Scientist: An arginine sits on a loop beside the lysine-rich helices of this site, on an OsmC family protein from Caldalkalibacillus thermarum. What does a 68-residue minibinder need here?

The target sequence: MKETLTYRAKENGFIINLPYGELHVSGDAQYGFRPYQLLVSAVAVCSGGVLRKILHKQRIKIDDIALSAEVTRREEGAQEIEKIHIHFKITGKNLSEQKIEKALALTRKHCSMVQSVKDSIEISESYELIDPEEN

The starting binder: GPLPGESPAEEAERELRARMALVDELEAALERRGHSDAEIDRIIDRMFDVFYRGEDMEAFFREAIRRF

Folding the sequences together gives this model.
Amino acid sequence: MKETLTYRAKENGFIINLPYGELHVSGDAQYGFRPYQLLVSAVAVCSGGVLRKILHKQRIKIDDIALSAEVTRREEGAQEIEKIHIHFKITGKNLSEQKIEKALALTRKHCSMVQSVKDSIEISESYELIDPEEN
Amino acid sequence: GPLPGESPAEEAERELRARMALVDELEAALERRGHSDAEIDRIIDRMFDVFYRGEDMEAFFREAIRRF
Repeated sequence: MKETLTYRAKENGFIINLPYGELHVSGDAQYGFRPYQLLVSAVAVCSGGVLRKILHKQRIKIDDIALSAEVTRREEGAQEIEKIHIHFKITGKNLSEQKIEKALALTRKHCSMVQSVKDSIEISESYELIDPEEN
Repeated sequence: GPLPGESPAEEAERELRARMALVDELEAALERRGHSDAEIDRIIDRMFDVFYRGEDMEAFFREAIRRF
């Protein structure tokens, strides 16, 4: 499939109108979202979405999925992203670690953004399970 | 396998979509036949065990449709 995205320049950055709204991108955070953060967000949120879909289709009840991404950039040169570690906080009753681990492995295999970058960026995952009724 | 001109990322997305569609179809059939949520949970959970093992989900689907 082929798709064209068209951007126009603005002061200190670029803008595109997408179905959800305007996206402002800039190397200067005062003028738009930073490119590296958008790339990390795409990988992390794609993974979160695939995981959520798999759990839902398996009829595993969850109250919430929160995620964080730890980014490691090369210290020299282009300072390209070397690693992205995604940590999943999954809230729900009676969650099985075995089932969650299998779902995460499946998520990695089927996340298009992870597959798009896996030859250039090291992607890793971790999780923790949270029982909503425990303190 | 990949389709002509398909990238690994496109293959991964297409395969997931196809597998999830089978799950939806089985779930809908079990609901139409009056199975309880508990029975559907068990059957779908078994289908996912097949999926996790990389085994033939279409064969599981056909057998489940015939049996249940």

Colleague: That arginine, target R59, forms salt bridges with binder E27, D37 and D41. Every structure and outcome we discuss is computed, and nothing is measured. Each round mutates the best binder so far, the parent sequence, and is compared with it.

Scientist: What about L16→N? This leucine in the binder's first helix rests against target V50 and H110.

Colleague: It ranks far lower, and the model finds no reliable binding arrangement. A polar amide probably cannot replace leucine's hydrophobic contact, so L16 stays.

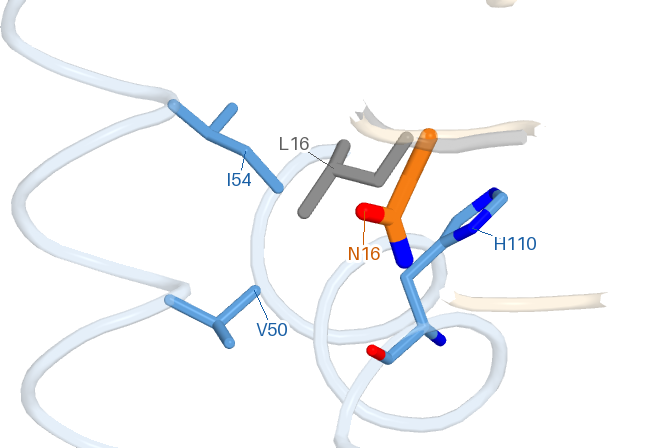
L16→N overlaid on the parent's pose near target V50, I54 and H110, with the old side chain gray, the new orange and target residues blue. Each close-up shows one of several predicted models, with close polar atoms joined by dashes; some don't hold up in repeat predictions, and the text doesn't count them.

Scientist: And F51→I + Y52→E, in the second helix? F51 touches target L106, while Y52 hydrogen-bonds to Q58 and lies against K102, A103 and L106.

Colleague: The predicted effect is negative. I51 still reaches L106, but E52 keeps only K102. A charge may suit that partly nonpolar patch poorly, though either mutation could be responsible.

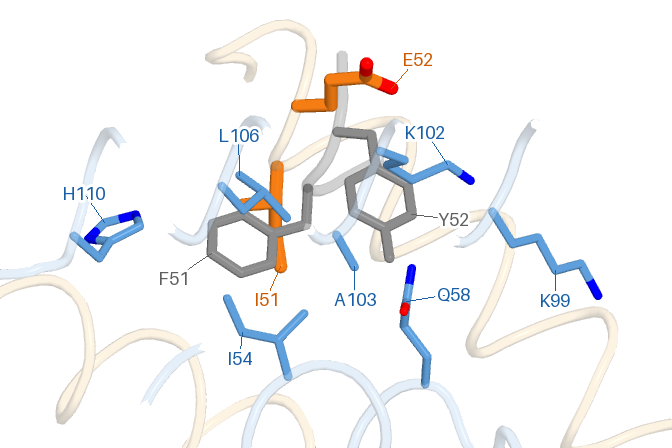
F51→I + Y52→E near target Q58, K102 and L106.

Scientist: Take V23→I + D24→E + D41→R + F48→Y. V23 touches target K57, D24 and D41 form salt bridges with K57 and R59 respectively, and F48 leans on K57 and Q58.

Colleague: That binder is much less likely to bind, by the model, and has no dependable placement. Repulsion between binder R41 and target R59 is a plausible cause, but it isn't isolated.

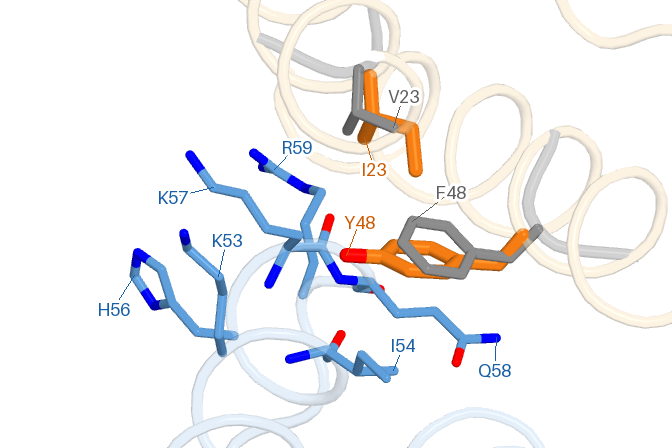
V23→I and F48→Y overlaid on the parent's pose near target K57, Q58 and R59.

Scientist: Does F68→N matter? The binder's terminal residue has no lasting target contact.

Colleague: The ranking is essentially unchanged. Asparagine stays clear of the target too, which probably explains it, and the parent sequence stands.

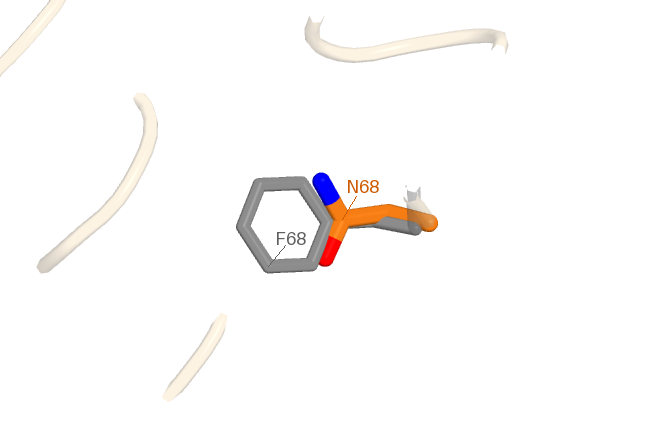
F68→N, with no target residue close enough to draw.

Scientist: How about A9→Q + E27→K + I44→Q + F51→M? A9 touches target S112, E27 pairs with R59, I44 meets Q58 and R59, and F51 meets L106.

Colleague: The predicted effect is strongly negative, leaving the complex uncertain. Reversing a charge and replacing a hydrophobic side chain, both beside R59, could each contribute.

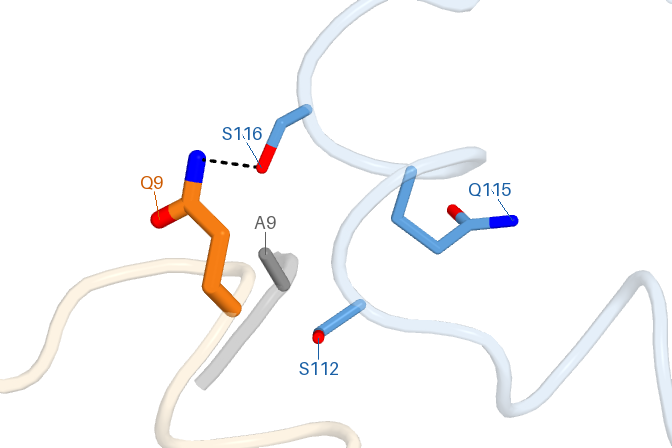
A9→Q near target S112, Q115 and S116.

Scientist: Consider A9→E + D24→G + D37→P + Y52→L. A9 touches target S112, the aspartates pair with K57 and R59, and Y52 spans Q58 to L106.

Colleague: This ranks lower. E9 adds target M113 and L52 retains K102 and L106, but G24 and P37 only graze their partners. Binder D45 and D49 gain salt bridges to K102, apparently too little compensation. Glycine and proline may also weaken the helices.

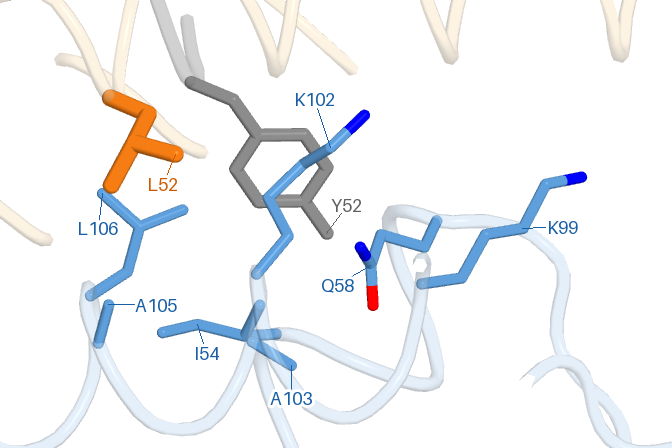
Y52→L near target Q58, K102 and L106.

Scientist: What of A12→L + I40→V + D45→L + F48→H? A12 makes a backbone hydrogen bond with target H110, I40 touches R59, D45 bonds to Q58 and K99, and F48 meets K57 and Q58.

Colleague: By the model, binding becomes far less likely, with no trustworthy pose. Losing D45's charge or F48's nonpolar ring might matter, as might crowding at position 12.

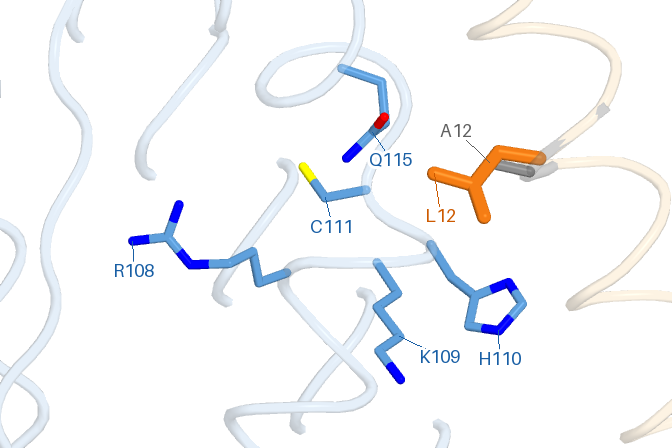
A12→L overlaid on the parent's pose near target K109, H110 and Q115.

Scientist: And E10→A + V23→R + E27→A + F48→Q? E10 brushes target M1, V23 touches K57, E27 pairs with R59, and F48 lies along K57 and Q58.

Colleague: It ranks much lower, and the model cannot place it convincingly. The set removes acids and adds arginine opposite a positive surface, while also giving up the ring. Any of these could hurt.

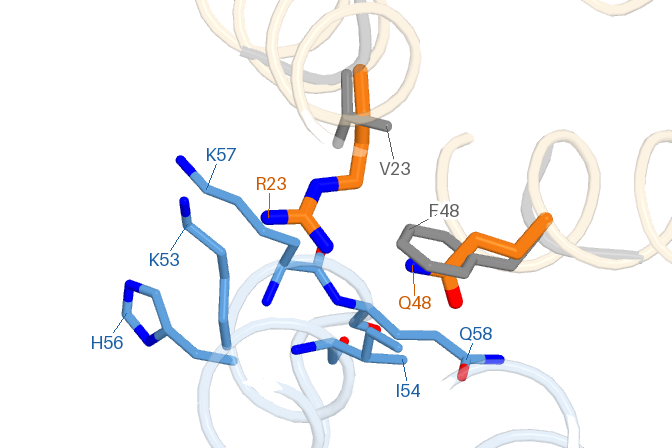
V23→R and F48→Q overlaid on the parent's pose near target K57 and Q58.

Scientist: Now E10→L + A12→M + E13→D + Y52→D. E10 skims target M1, A12 bonds to H110, E13 skims H110 and S112, and Y52 covers Q58, K102, A103 and L106.

Colleague: The predicted effect is negative. L10 makes no lasting contact, M12 moves to target V50 and K53, D13 hydrogen-bonds to H110, and D52 touches only K102. The first helix seems to shift, and its new bonds may not offset the lost packing.

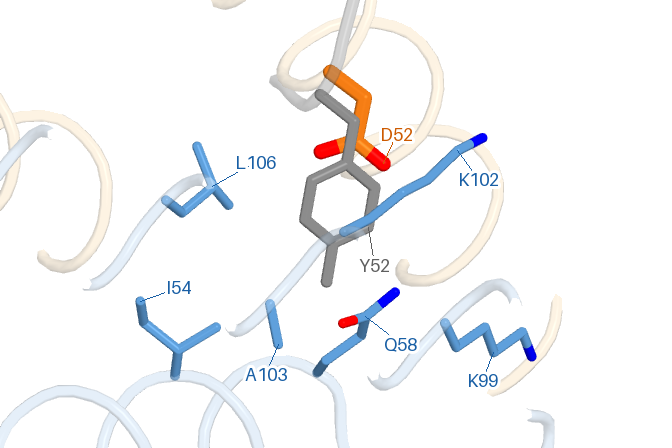
Y52→D near target Q58, K102 and L106.

Scientist: What happens with R17→A + E31→I? Neither binder residue has a persistent target contact.

Colleague: This ranks higher and becomes the parent sequence. Neither replacement engages the target either, so contacts don't explain the gain. An effect on the binder's own helix is possible.

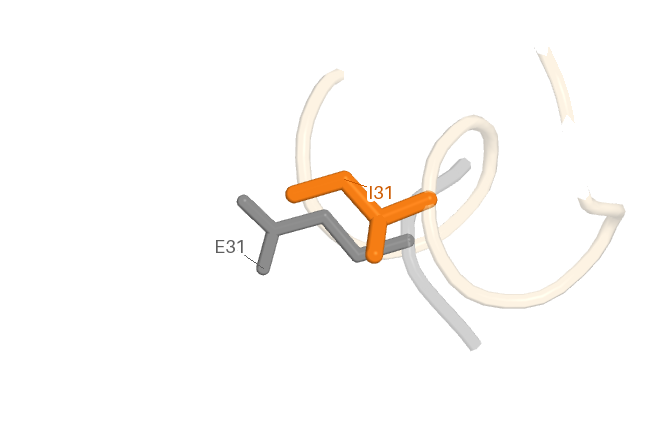
E31→I, with no target residue near enough to show.

Scientist: In this parent sequence, E13 hydrogen-bonds to target S112. What does E13→H do?

Colleague: It makes the binder less likely to bind, by the model. H13 merely brushes H110, while binder A9 loses S112 and A12 loses packing against H110. Glutamate's bond probably helps seat this end of the helix.

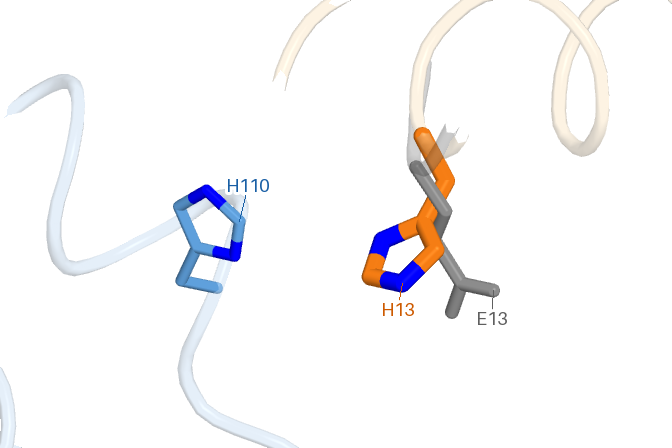
E13→H near target H110, with the old binder overlaid on the new pose.

Scientist: And V23→D + D41→E? V23 lies against target K57, and D41 pairs with R59.

Colleague: The predicted effect is sharply negative, and no credible pose emerges. Acids facing a positive site are evidently not enough. Aspartate may disrupt packing or the helix, or the longer glutamate may fit poorly.

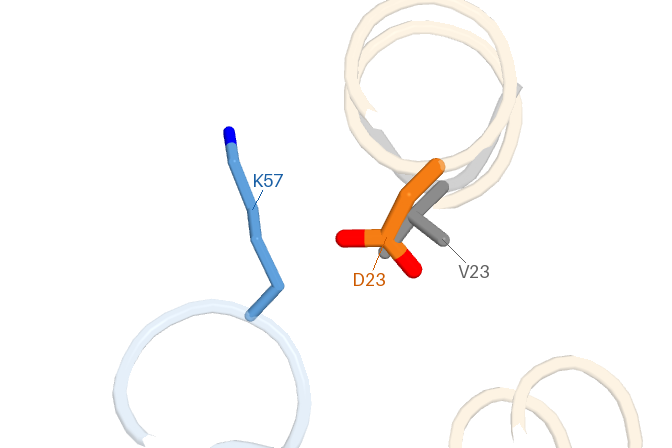
V23→D near target K57.

Scientist: What about Y52→V alone? The tyrosine still bonds to target Q58 and touches K102, A103 and L106.

Colleague: It ranks higher and is carried forward. V52 keeps K102 and L106. Although hydrogen bonds to Q58 disappear, binder F48 gains L106, L16 gains I54, and D45 pairs with K102. A smaller nonpolar residue may let the helices settle better. The earlier leucine came with other mutations, so it gives no clean comparison.

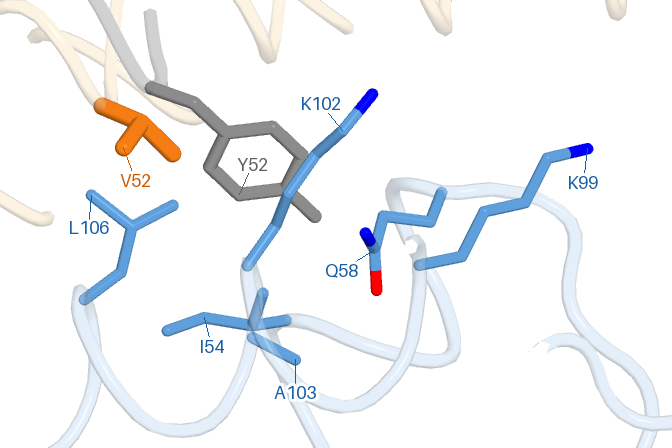
Y52→V near target Q58, K102 and L106.

Scientist: Take E13→Q + E15→D + E27→N + I44→M. E13 bonds to target S112, E15 grazes H110, E27 forms a salt bridge with R59, and I44 rests against R59.

Colleague: The model makes this far less likely to bind. D15 gains a hydrogen bond to H110 and M44 retains R59, but Q13 loses its bond to S112 and N27 offers R59 only a neutral hydrogen bond. Removing negative charge may be the cost.

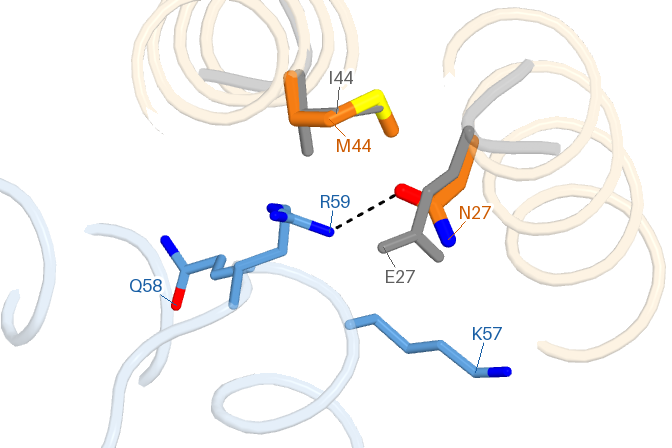
E27→N and I44→M near target K57, Q58 and R59.

Scientist: How does E13→D + E15→F + D45→S + F51→V fare? E13 bonds to target S112, E15 skims H110, D45 touches K99 and pairs with K102, and F51 meets L106 and H110.

Colleague: It falls far lower in the ranking, without a reliable pose. Serine cannot form the salt bridge and valine has less reach, but the causes can't be separated.

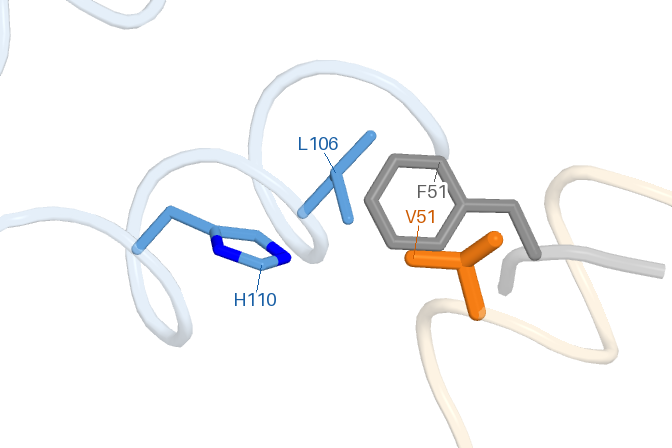
F51→V near target L106 and H110.

Scientist: And A18→E + R19→A + M20→L + F51→M? A18 and R19 make no stable contact, M20 touches target K57, and F51 meets L106 and H110.

Colleague: The predicted effect is positive, giving a new parent sequence. L20 contacts both K53 and K57, M51 keeps L106, and binder A12 regains its backbone bond to H110. E18 and A19 stay off the target but make the binder more negative. Charge or packing could explain the gain.

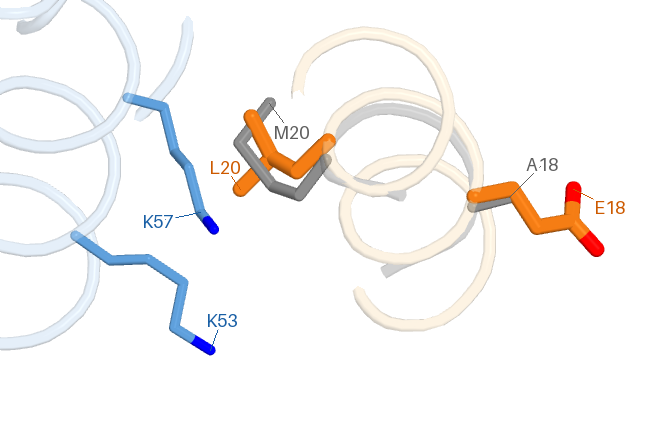
M20→L and A18→E, with target K53 and K57.

Scientist: What about M51→P, where methionine rests against target L106?

Colleague: By the model, that is much less likely to bind. P51 loses steady contact, binder F48 leaves L106, and D45 and V52 lose their interactions with K102. Proline lacks a backbone hydrogen-bond donor and probably distorts the helix.

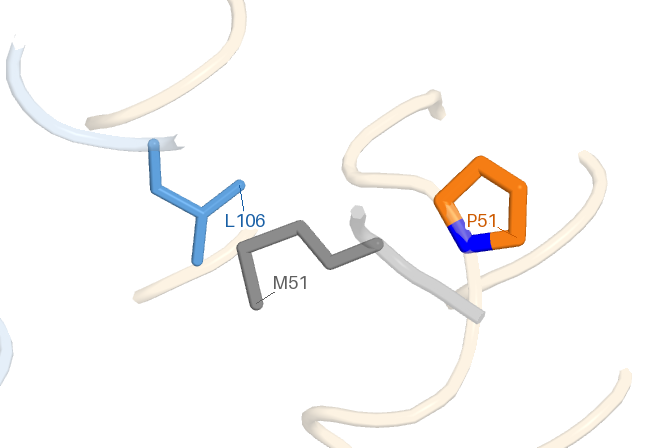
M51→P near target L106.

Scientist: And L20→F + D24→E? L20 touches target K53 and K57, and D24 pairs with K57.

Colleague: It ranks about level, so the parent sequence stays. E24 preserves the salt bridge, and F20 gains target I54 while binder L16 loses it, perhaps an even trade.

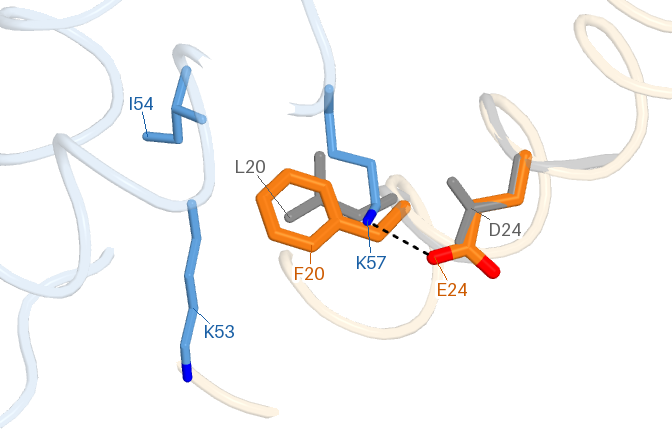
L20→F + D24→E near target K53, I54 and K57.

Scientist: Which design comes out best overall?

Colleague: The one carrying R17→A + E31→I + Y52→V + A18→E + R19→A + M20→L + F51→M. It ranks far higher than the start, with a confidently predicted interface.

Its sequence: GPLPGESPAEEAERELAEALALVDELEAALIRRGHSDAEIDRIIDRMFDVMVRGEDMEAFFREAIRRF

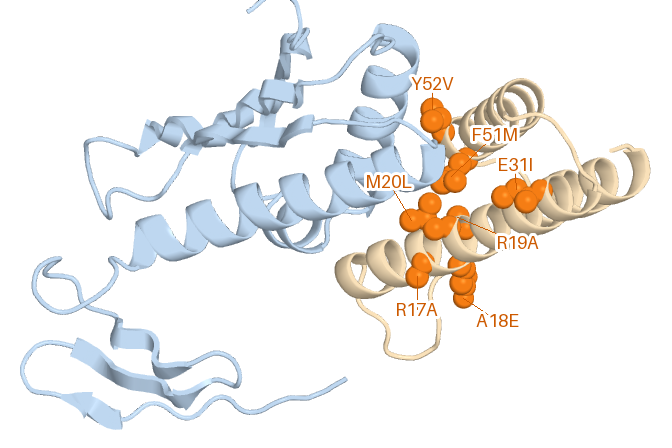
The final complex, with the target pale blue, the binder pale orange and side chains that differ from the start as orange spheres.

Scientist: So what does this target want?

Colleague: The predictions favor acids facing its positive residues: binder E27, D37 and D41 around R59, aspartate or glutamate at 24 for K57, and D45 and D49 for K102. That evidence comes from combined mutations, so individual contributions remain uncertain.

They also favor nonpolar packing: L16 against target I54 and H110, leucine or phenylalanine at 20 along the K53 and K57 side chains, I40 and I44 beside R59, and F48, M51 and a compact V52 around L106. Near target H110 and S112, the best design keeps small A9 and A12 and a hydrogen-bonding E13.

Single mutations argue against asparagine at 16, histidine at 13 and proline at 51. Less directly, the predictions discourage positive charges facing K57 or R59, charged residues at 23 or 52, and polar replacements for F48.